# A helical minibinder against a DUF2591 protein

A tyrosine on a loop is the landmark of this site on a DUF2591 domain-containing protein from Morganellaceae. Nearby strands carry aromatic, aliphatic and acidic side chains. Structures and outcomes here all come from computation, with no experimental measurement behind them.

Target sequence: MKIKTSKLTGRALNYAVALAVGGYELIPVPPDIDGKNEGMVLAPVGYLENGYTFPPKGGLRIDFFVKQYSSDWRECGELINNYWIDLMFEEVEGVNYCYASPPHLMGDYATANTAQEAICRAVVMLGVGNEVEIPEELINAN

Starting binder: MTPEEAKEEILKLLPKLFELFGKFLKNPESDELREQVSKVAKEIIKLAFPLLKSKNEENHAFGTASFRIADSINFNAVKSKLREQ

Folding the sequences together gives this model.
Amino acid sequence: MKIKTSKLTGRALNYAVALAVGGYELIPVPPDIDGKNEGMVLAPVGYLENGYTFPPKGGLRIDFFVKQYSSDWRECGELINNYWIDLMFEEVEGVNYCYASPPHLMGDYATANTAQEAICRAVVMLGVGNEVEIPEELINAN
Amino acid sequence: MTPEEAKEEILKLLPKLFELFGKFLKNPESDELREQVSKVAKEIIKLAFPLLKSKNEENHAFGTASFRIADSINFNAVKSKLREQ
Repeated sequence: MKIKTSKLTGRALNYAVALAVGGYELIPVPPDIDGKNEGMVLAPVGYLENGYTFPPKGGLRIDFFVKQYSSDWRECGELINNYWIDLMFEEVEGVNYCYASPPHLMGDYATANTAQEAICRAVVMLGVGNEVEIPEELINAN
Repeated sequence: MTPEEAKEEILKLLPKLFELFGKFLKNPESDELREQVSKVAKEIIKLAFPLLKSKNEENHAFGTASFRIADSINFNAVKSKLREQ
């Protein structure tokens, strides 16, 4: 499902950041003992070729390997450093806004109500664009 | 484009940007003025961007100053529209 980058939050936003920064590939979840293969996972490139196994029970969600970019300041802070993101803040009628602009966006800006969301949206705008294909299981997900 | 050509063009565009921004501040509801300000600002940003990477100290200083001036004006012209997204 295509979602506007300006509307991405939570797990969908983290997934989109993973697409933008790269180093991941969609691969099928291996079949279970009954030969069923139910879904895809965004995994680090070469994960299967390097002989790594999937985690045991507990379900393998499409975003299992995706970092918590929009809620973990360490991951988000690396984005600031890697993309040279400028941040501007404003309060308008009691609502907080953050604007994020890496210089490579050439005068375009990402906007959100938090710094972490604005930073992540800016990275997505740069690496993917203004719309992102989001897996259905991440629609309305936290 | 050479650094000297970029600096010369930026120097021509900056007075235009300030004039348009002054008009915009007096009429901030004007979508036309907002677009005009942003267009000139983005031209300066594009010209300044390669100078940000320059090892020449004068070109780097000119580029960073020009970029920050144009980006600040552009941001102030477009921020209300950014909040509507």

That tyrosine is Tyr109. Below, residues numbered 86 or higher are the target's, and the rest are the binder's. Each trial mutates the baseline, the best design so far, and is compared with it.

## 1. Phe67 to Tyr and Lys79 to Arg

On the binder's third helix, Phe67 rests on the target's Pro103, and Lys79 packs and forms a salt bridge with Glu90. Predicted affinity is higher with both mutations, which enter the baseline. Tyr67 still meets Pro103, and Arg79 keeps the salt bridge. Arginine may pair better with the carboxylate, but neither mutation can be credited alone.

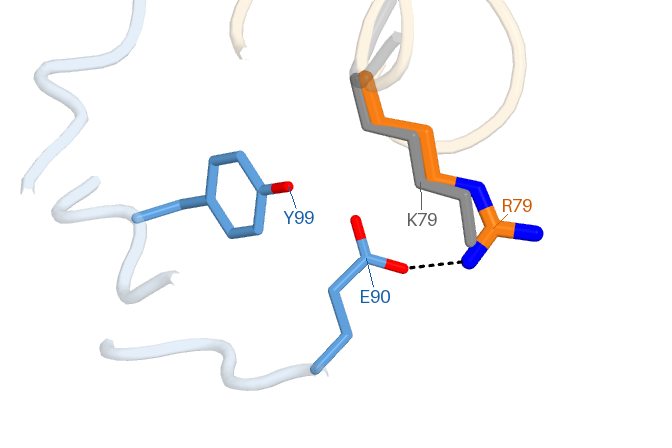
Lys79 to Arg near Glu90 and Tyr99, with the old side chain gray, the new one orange and target residues blue. Each close-up shows one of several predicted models, with close polar atoms joined by dashes; the description keeps to bonds found in a majority of the models.

## 2. Asp71 to Asn

Asp71, on helix 3, hydrogen-bonds to Tyr109 but lies near the like-charged Asp86. Predicted affinity is about the same, so the baseline stands. Asn71 removes the charge, packs on Tyr109 and adds a hydrogen bond to Ser101. Arg83, however, loses its hydrogen bond to Tyr99, which may offset these gains.

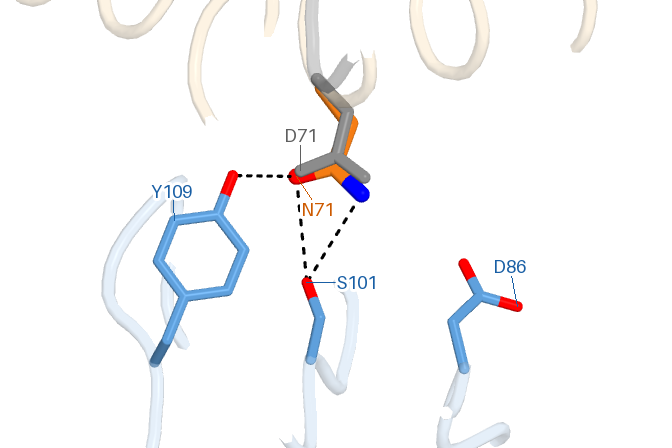
Asp71 to Asn, with the target's Asp86, Ser101 and Tyr109.

## 3. Leu14 to Phe

Leu14, on helix 1, has no lasting contact with the target. The mutation leaves predicted affinity essentially unchanged and is not kept. Phenylalanine also stays clear of the interface.

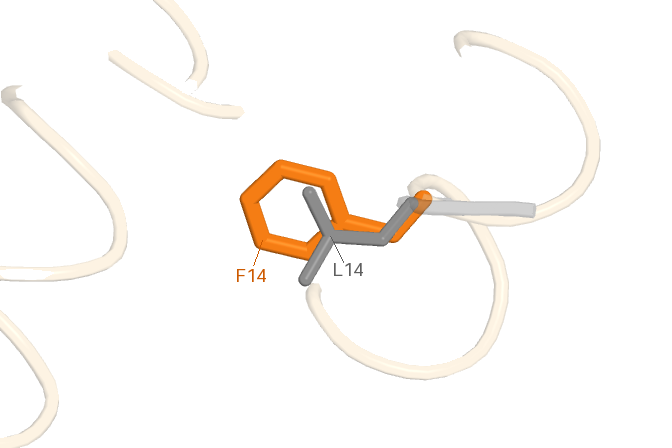
Leu14 to Phe, with no target residue near enough to draw.

## 4. Phe75 to Val and Arg83 to Tyr

Phe75 lies against Met88 and Tyr99. Farther along helix 3, Arg83 pairs with Glu90, packs on Val92, Tyr97 and Tyr99, and hydrogen-bonds to Tyr99. Predicted affinity is far lower, and the baseline stays. No reliable binding geometry emerges. Losing the ring, the positive charge or both could be responsible.

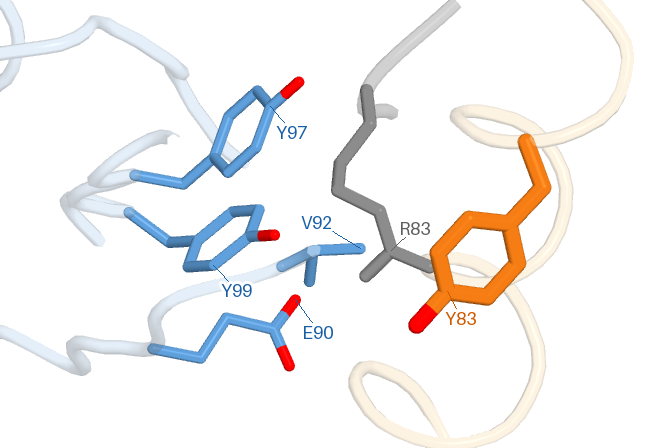
Arg83 to Tyr, overlaid on the earlier design's pose, with Glu90, Val92, Tyr97 and Tyr99.

## 5. Asn74 to Pro

Asn74 hydrogen-bonds to Tyr109 and the backbone of Gly107. With proline, predicted affinity is much lower, so asparagine remains. The variant cannot be placed on the target with confidence. Proline lacks the side-chain amide for those bonds and probably distorts helix 3 as well.

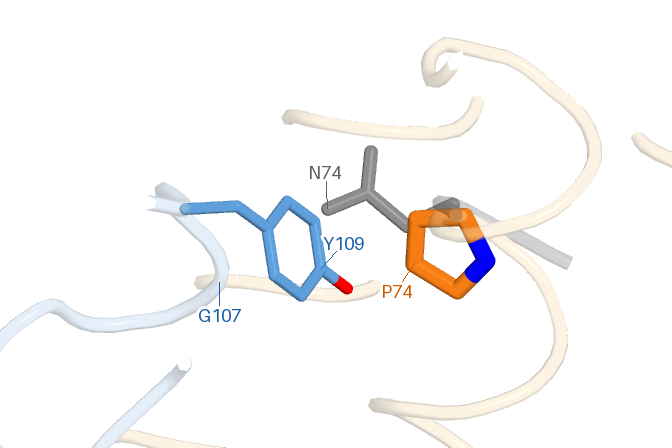
Asn74 to Pro, with the target's Gly107 and Tyr109.

## 6. Phe49 to Leu

From helix 2, Phe49 covers Pro103, His104 and Met106. Leucine gives lower predicted affinity and is set aside. It reaches the same residues, and Asp71 even gains a hydrogen bond to Ser101, so the contacts alone do not explain the drop. A flat ring may cover this patch more closely.

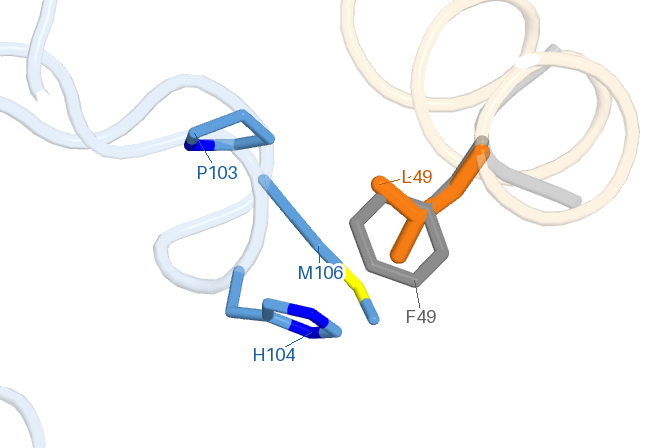
Phe49 to Leu, with the target's Pro103, His104 and Met106.

## 7. Ser72 to Ala

Ser72 lies on helix 3 without consistently touching the target. Predicted affinity holds about level, and serine stays. Alanine makes no regular contact either, so the hydroxyl appears to matter little.

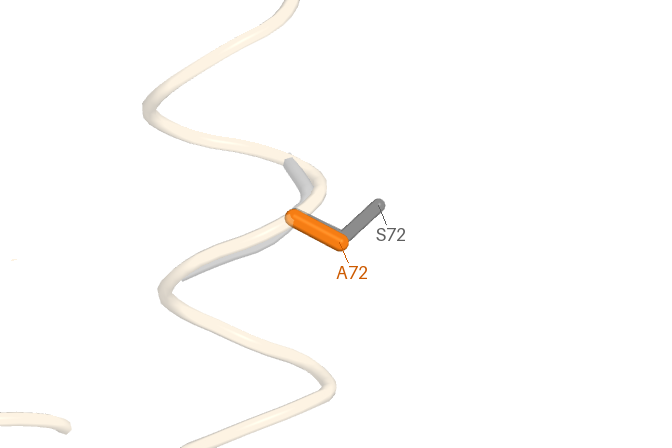
Ser72 to Ala, with no target residue within drawing range.

## 8. Tyr67 to Trp and Arg68 to Leu

Tyr67 sits against Pro103, while Arg68 has no persistent target partner in this baseline. Together the mutations lower predicted affinity, and both are dropped. Trp67 leaves Pro103 and only grazes Asp86, Leu68 finds no partner, and Asn74 loses its hydrogen bond to Tyr109. The larger ring may fit poorly, though losing a positive charge near an acidic surface could also contribute.

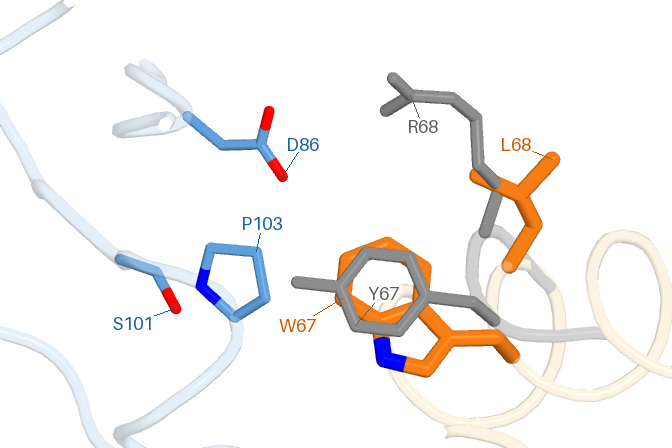
Tyr67 to Trp and Arg68 to Leu, with the target's Asp86, Ser101 and Pro103.

## 9. Phe75 to Trp

Phe75 packs on Met88 and Tyr99 and has a backbone hydrogen bond to Tyr109. Tryptophan brings higher predicted affinity and joins the baseline. It keeps those contacts and also packs on Tyr109, while Asn74 settles against Tyr109 and Arg79 against Tyr99. The broader indole probably fills the space among the methionine and tyrosines more completely.

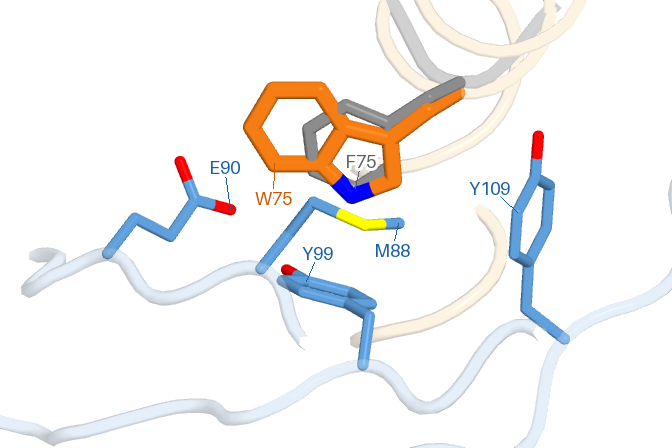
Phe75 to Trp, with the target's Met88, Glu90, Tyr99 and Tyr109.

## 10. Ile45 to Glu

Ile45, on helix 2, makes a nonpolar contact with Met106. Predicted affinity is lower with glutamate, so isoleucine is retained. Glu45 trades that packing for a hydrogen bond to the Gly107 backbone, which probably cannot repay the lost contact and the cost of stripping water from a carboxylate.

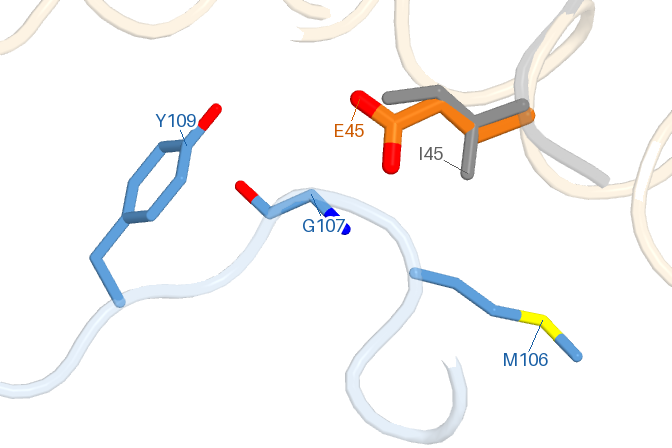
Ile45 to Glu, with the target's Met106, Gly107 and Tyr109.

## 11. Leu82 to Arg

Near the end of helix 3, Leu82 leans on Tyr99 and Tyr109. The arginine variant has lower predicted affinity and is discarded. Arg82 forms a salt bridge with Asp108 but gives up both tyrosines, and Asn74 stops packing on Tyr109. Covering the rings seems to be worth more than the new ion pair.

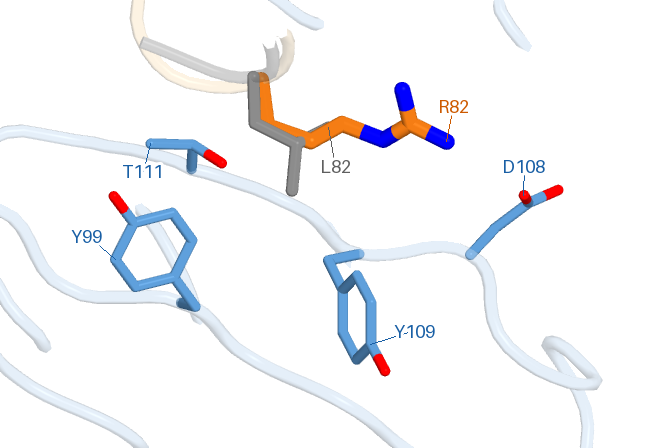
Leu82 to Arg, with the target's Tyr99, Asp108, Tyr109 and Thr111.

## 12. Lys46 to Val and Phe49 to Gly

Both helix 2 residues touch Met106, and Phe49 also meets Pro103 and His104. Predicted affinity falls sharply, and neither mutation is kept. Val46 still reaches Met106, but Gly49 loses its contacts. Packing of Tyr67 on Pro103 and of Asn74 on Tyr109 also disappears. The missing ring is the likelier cause, although the mutations are not separated.

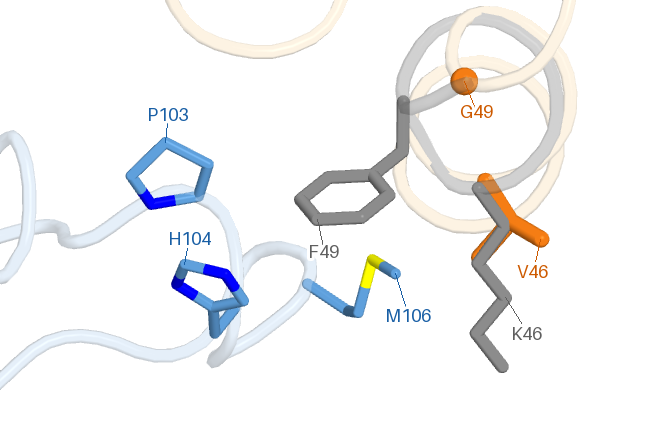
Phe49 to Gly and Lys46 to Val, with the target's Pro103, His104 and Met106.

## 13. Arg83 to Phe

Arg83 combines its Glu90 salt bridge and Tyr99 hydrogen bond with packing on Val92, Tyr97 and Tyr99. Predicted affinity is far lower, and arginine stays. Phe83 packs on Tyr97, Tyr99 and Thr111, and Leu82 also reaches Thr111, but Asn74 no longer packs on Tyr109. Nonpolar contact apparently cannot replace arginine's polar bonds.

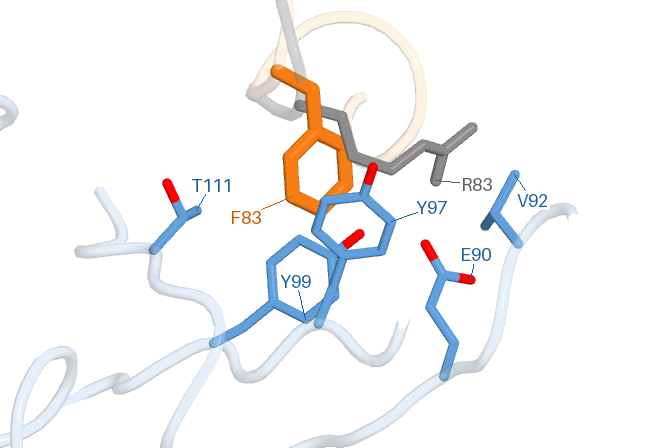
Arg83 to Phe, with the target's Glu90, Val92, Tyr97, Tyr99 and Thr111.

## 14. Phe49 to Met

Phe49 spans Pro103, His104 and Met106. Methionine lowers predicted affinity and is not adopted. It keeps Pro103 and Met106 but misses His104. Taken with the leucine result, this suggests that the patch prefers an aromatic face to a merely hydrophobic chain.

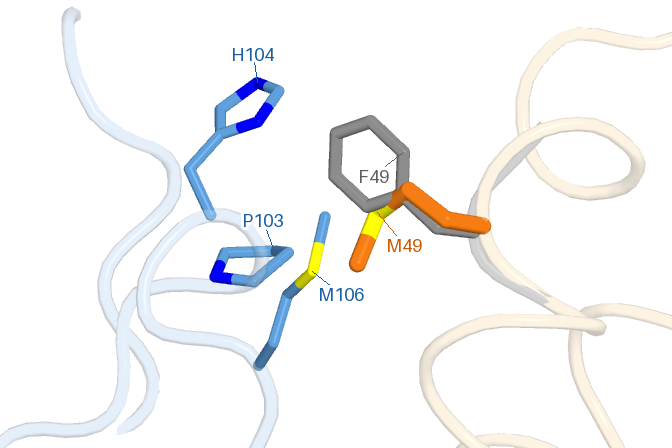
Phe49 to Met, with the target's Pro103, His104 and Met106.

## 15. Asp71 to Asn

In the baseline carrying Trp75, Asp71 hydrogen-bonds to Ser101 and Tyr109 and packs on Tyr109, still close to Asp86. Predicted affinity is higher, and the mutation is carried forward. Asn71 preserves the bonds and packing without the like charge, and Arg83 keeps its bond to Tyr99. The same mutation made little difference alongside Phe75, so relief of repulsion seems to pay off only in some surroundings.

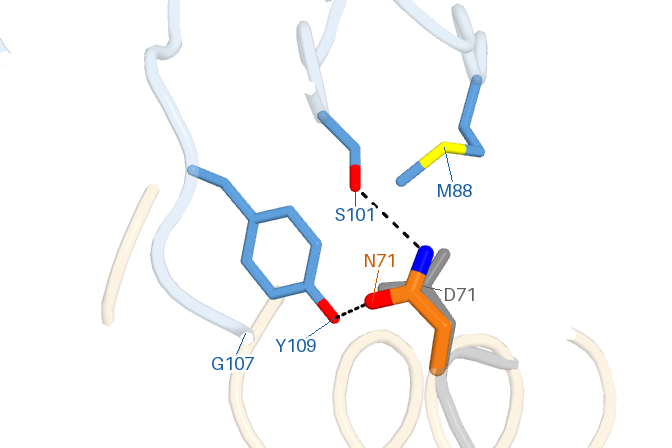
Asp71 to Asn, with the target's Met88, Ser101, Gly107 and Tyr109.

## 16. Arg83 to Glu

Arg83 pairs with Glu90, hydrogen-bonds to Tyr99 and lies against Val92 and Tyr97. The charge reversal gives much lower predicted affinity and is rejected. No dependable arrangement of the complex is found, plausibly because repulsion from Glu90 replaces the salt bridge.

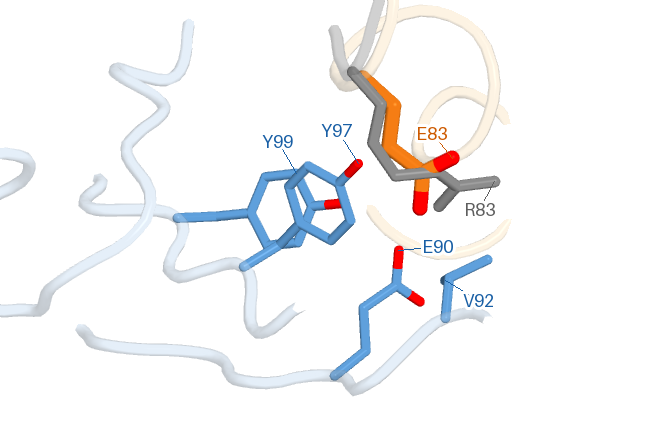
Arg83 to Glu, with the target's Glu90, Val92, Tyr97 and Tyr99.

## What the target wants

The best design comes from trial 15 and carries Tyr67, Asn71, Trp75 and Arg79. Its interface is confidently modelled, and its predicted affinity is far higher than at the start.

Final binder: MTPEEAKEEILKLLPKLFELFGKFLKNPESDELREQVSKVAKEIIKLAFPLLKSKNEENHAFGTASYRIANSINWNAVRSKLREQ

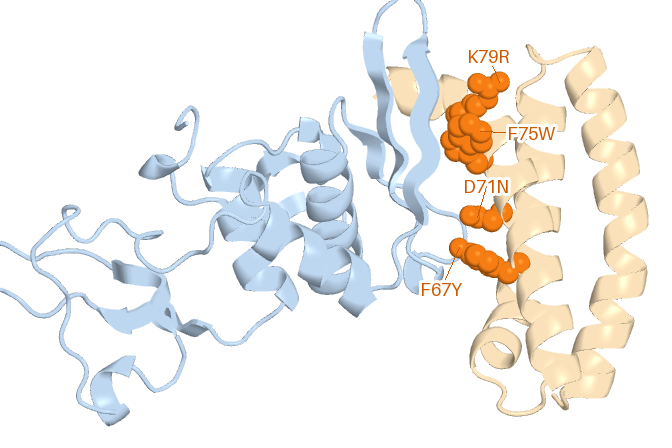
The final complex, with the target pale blue, the binder pale orange and side chains that differ from the start as orange spheres.

The predictions favor a helix that surrounds the target's Tyr109, with neutral amides at binder positions 71 and 74 for hydrogen bonding, tryptophan at 75 reaching Met88 and Tyr99, and leucine at 82 covering both tyrosines. Val78 adds packing on Tyr109 but is untested.

For the patch from Pro103 to Met106, they favor phenylalanine at 49 and a nonpolar side chain at 45, with Tyr67 resting on Pro103. Positive charges meet the target's acids: Arg79 and Arg83 pair with Glu90, Arg68 with Asp86, and the untested Lys42 with Asp108. Of these, arginine at 83 has the clearest support.

The modelled results argue against proline at 74, aliphatic substitutes at 49, removing the positive charge at 83, and trading nonpolar packing at 45 or 82 for a polar bond.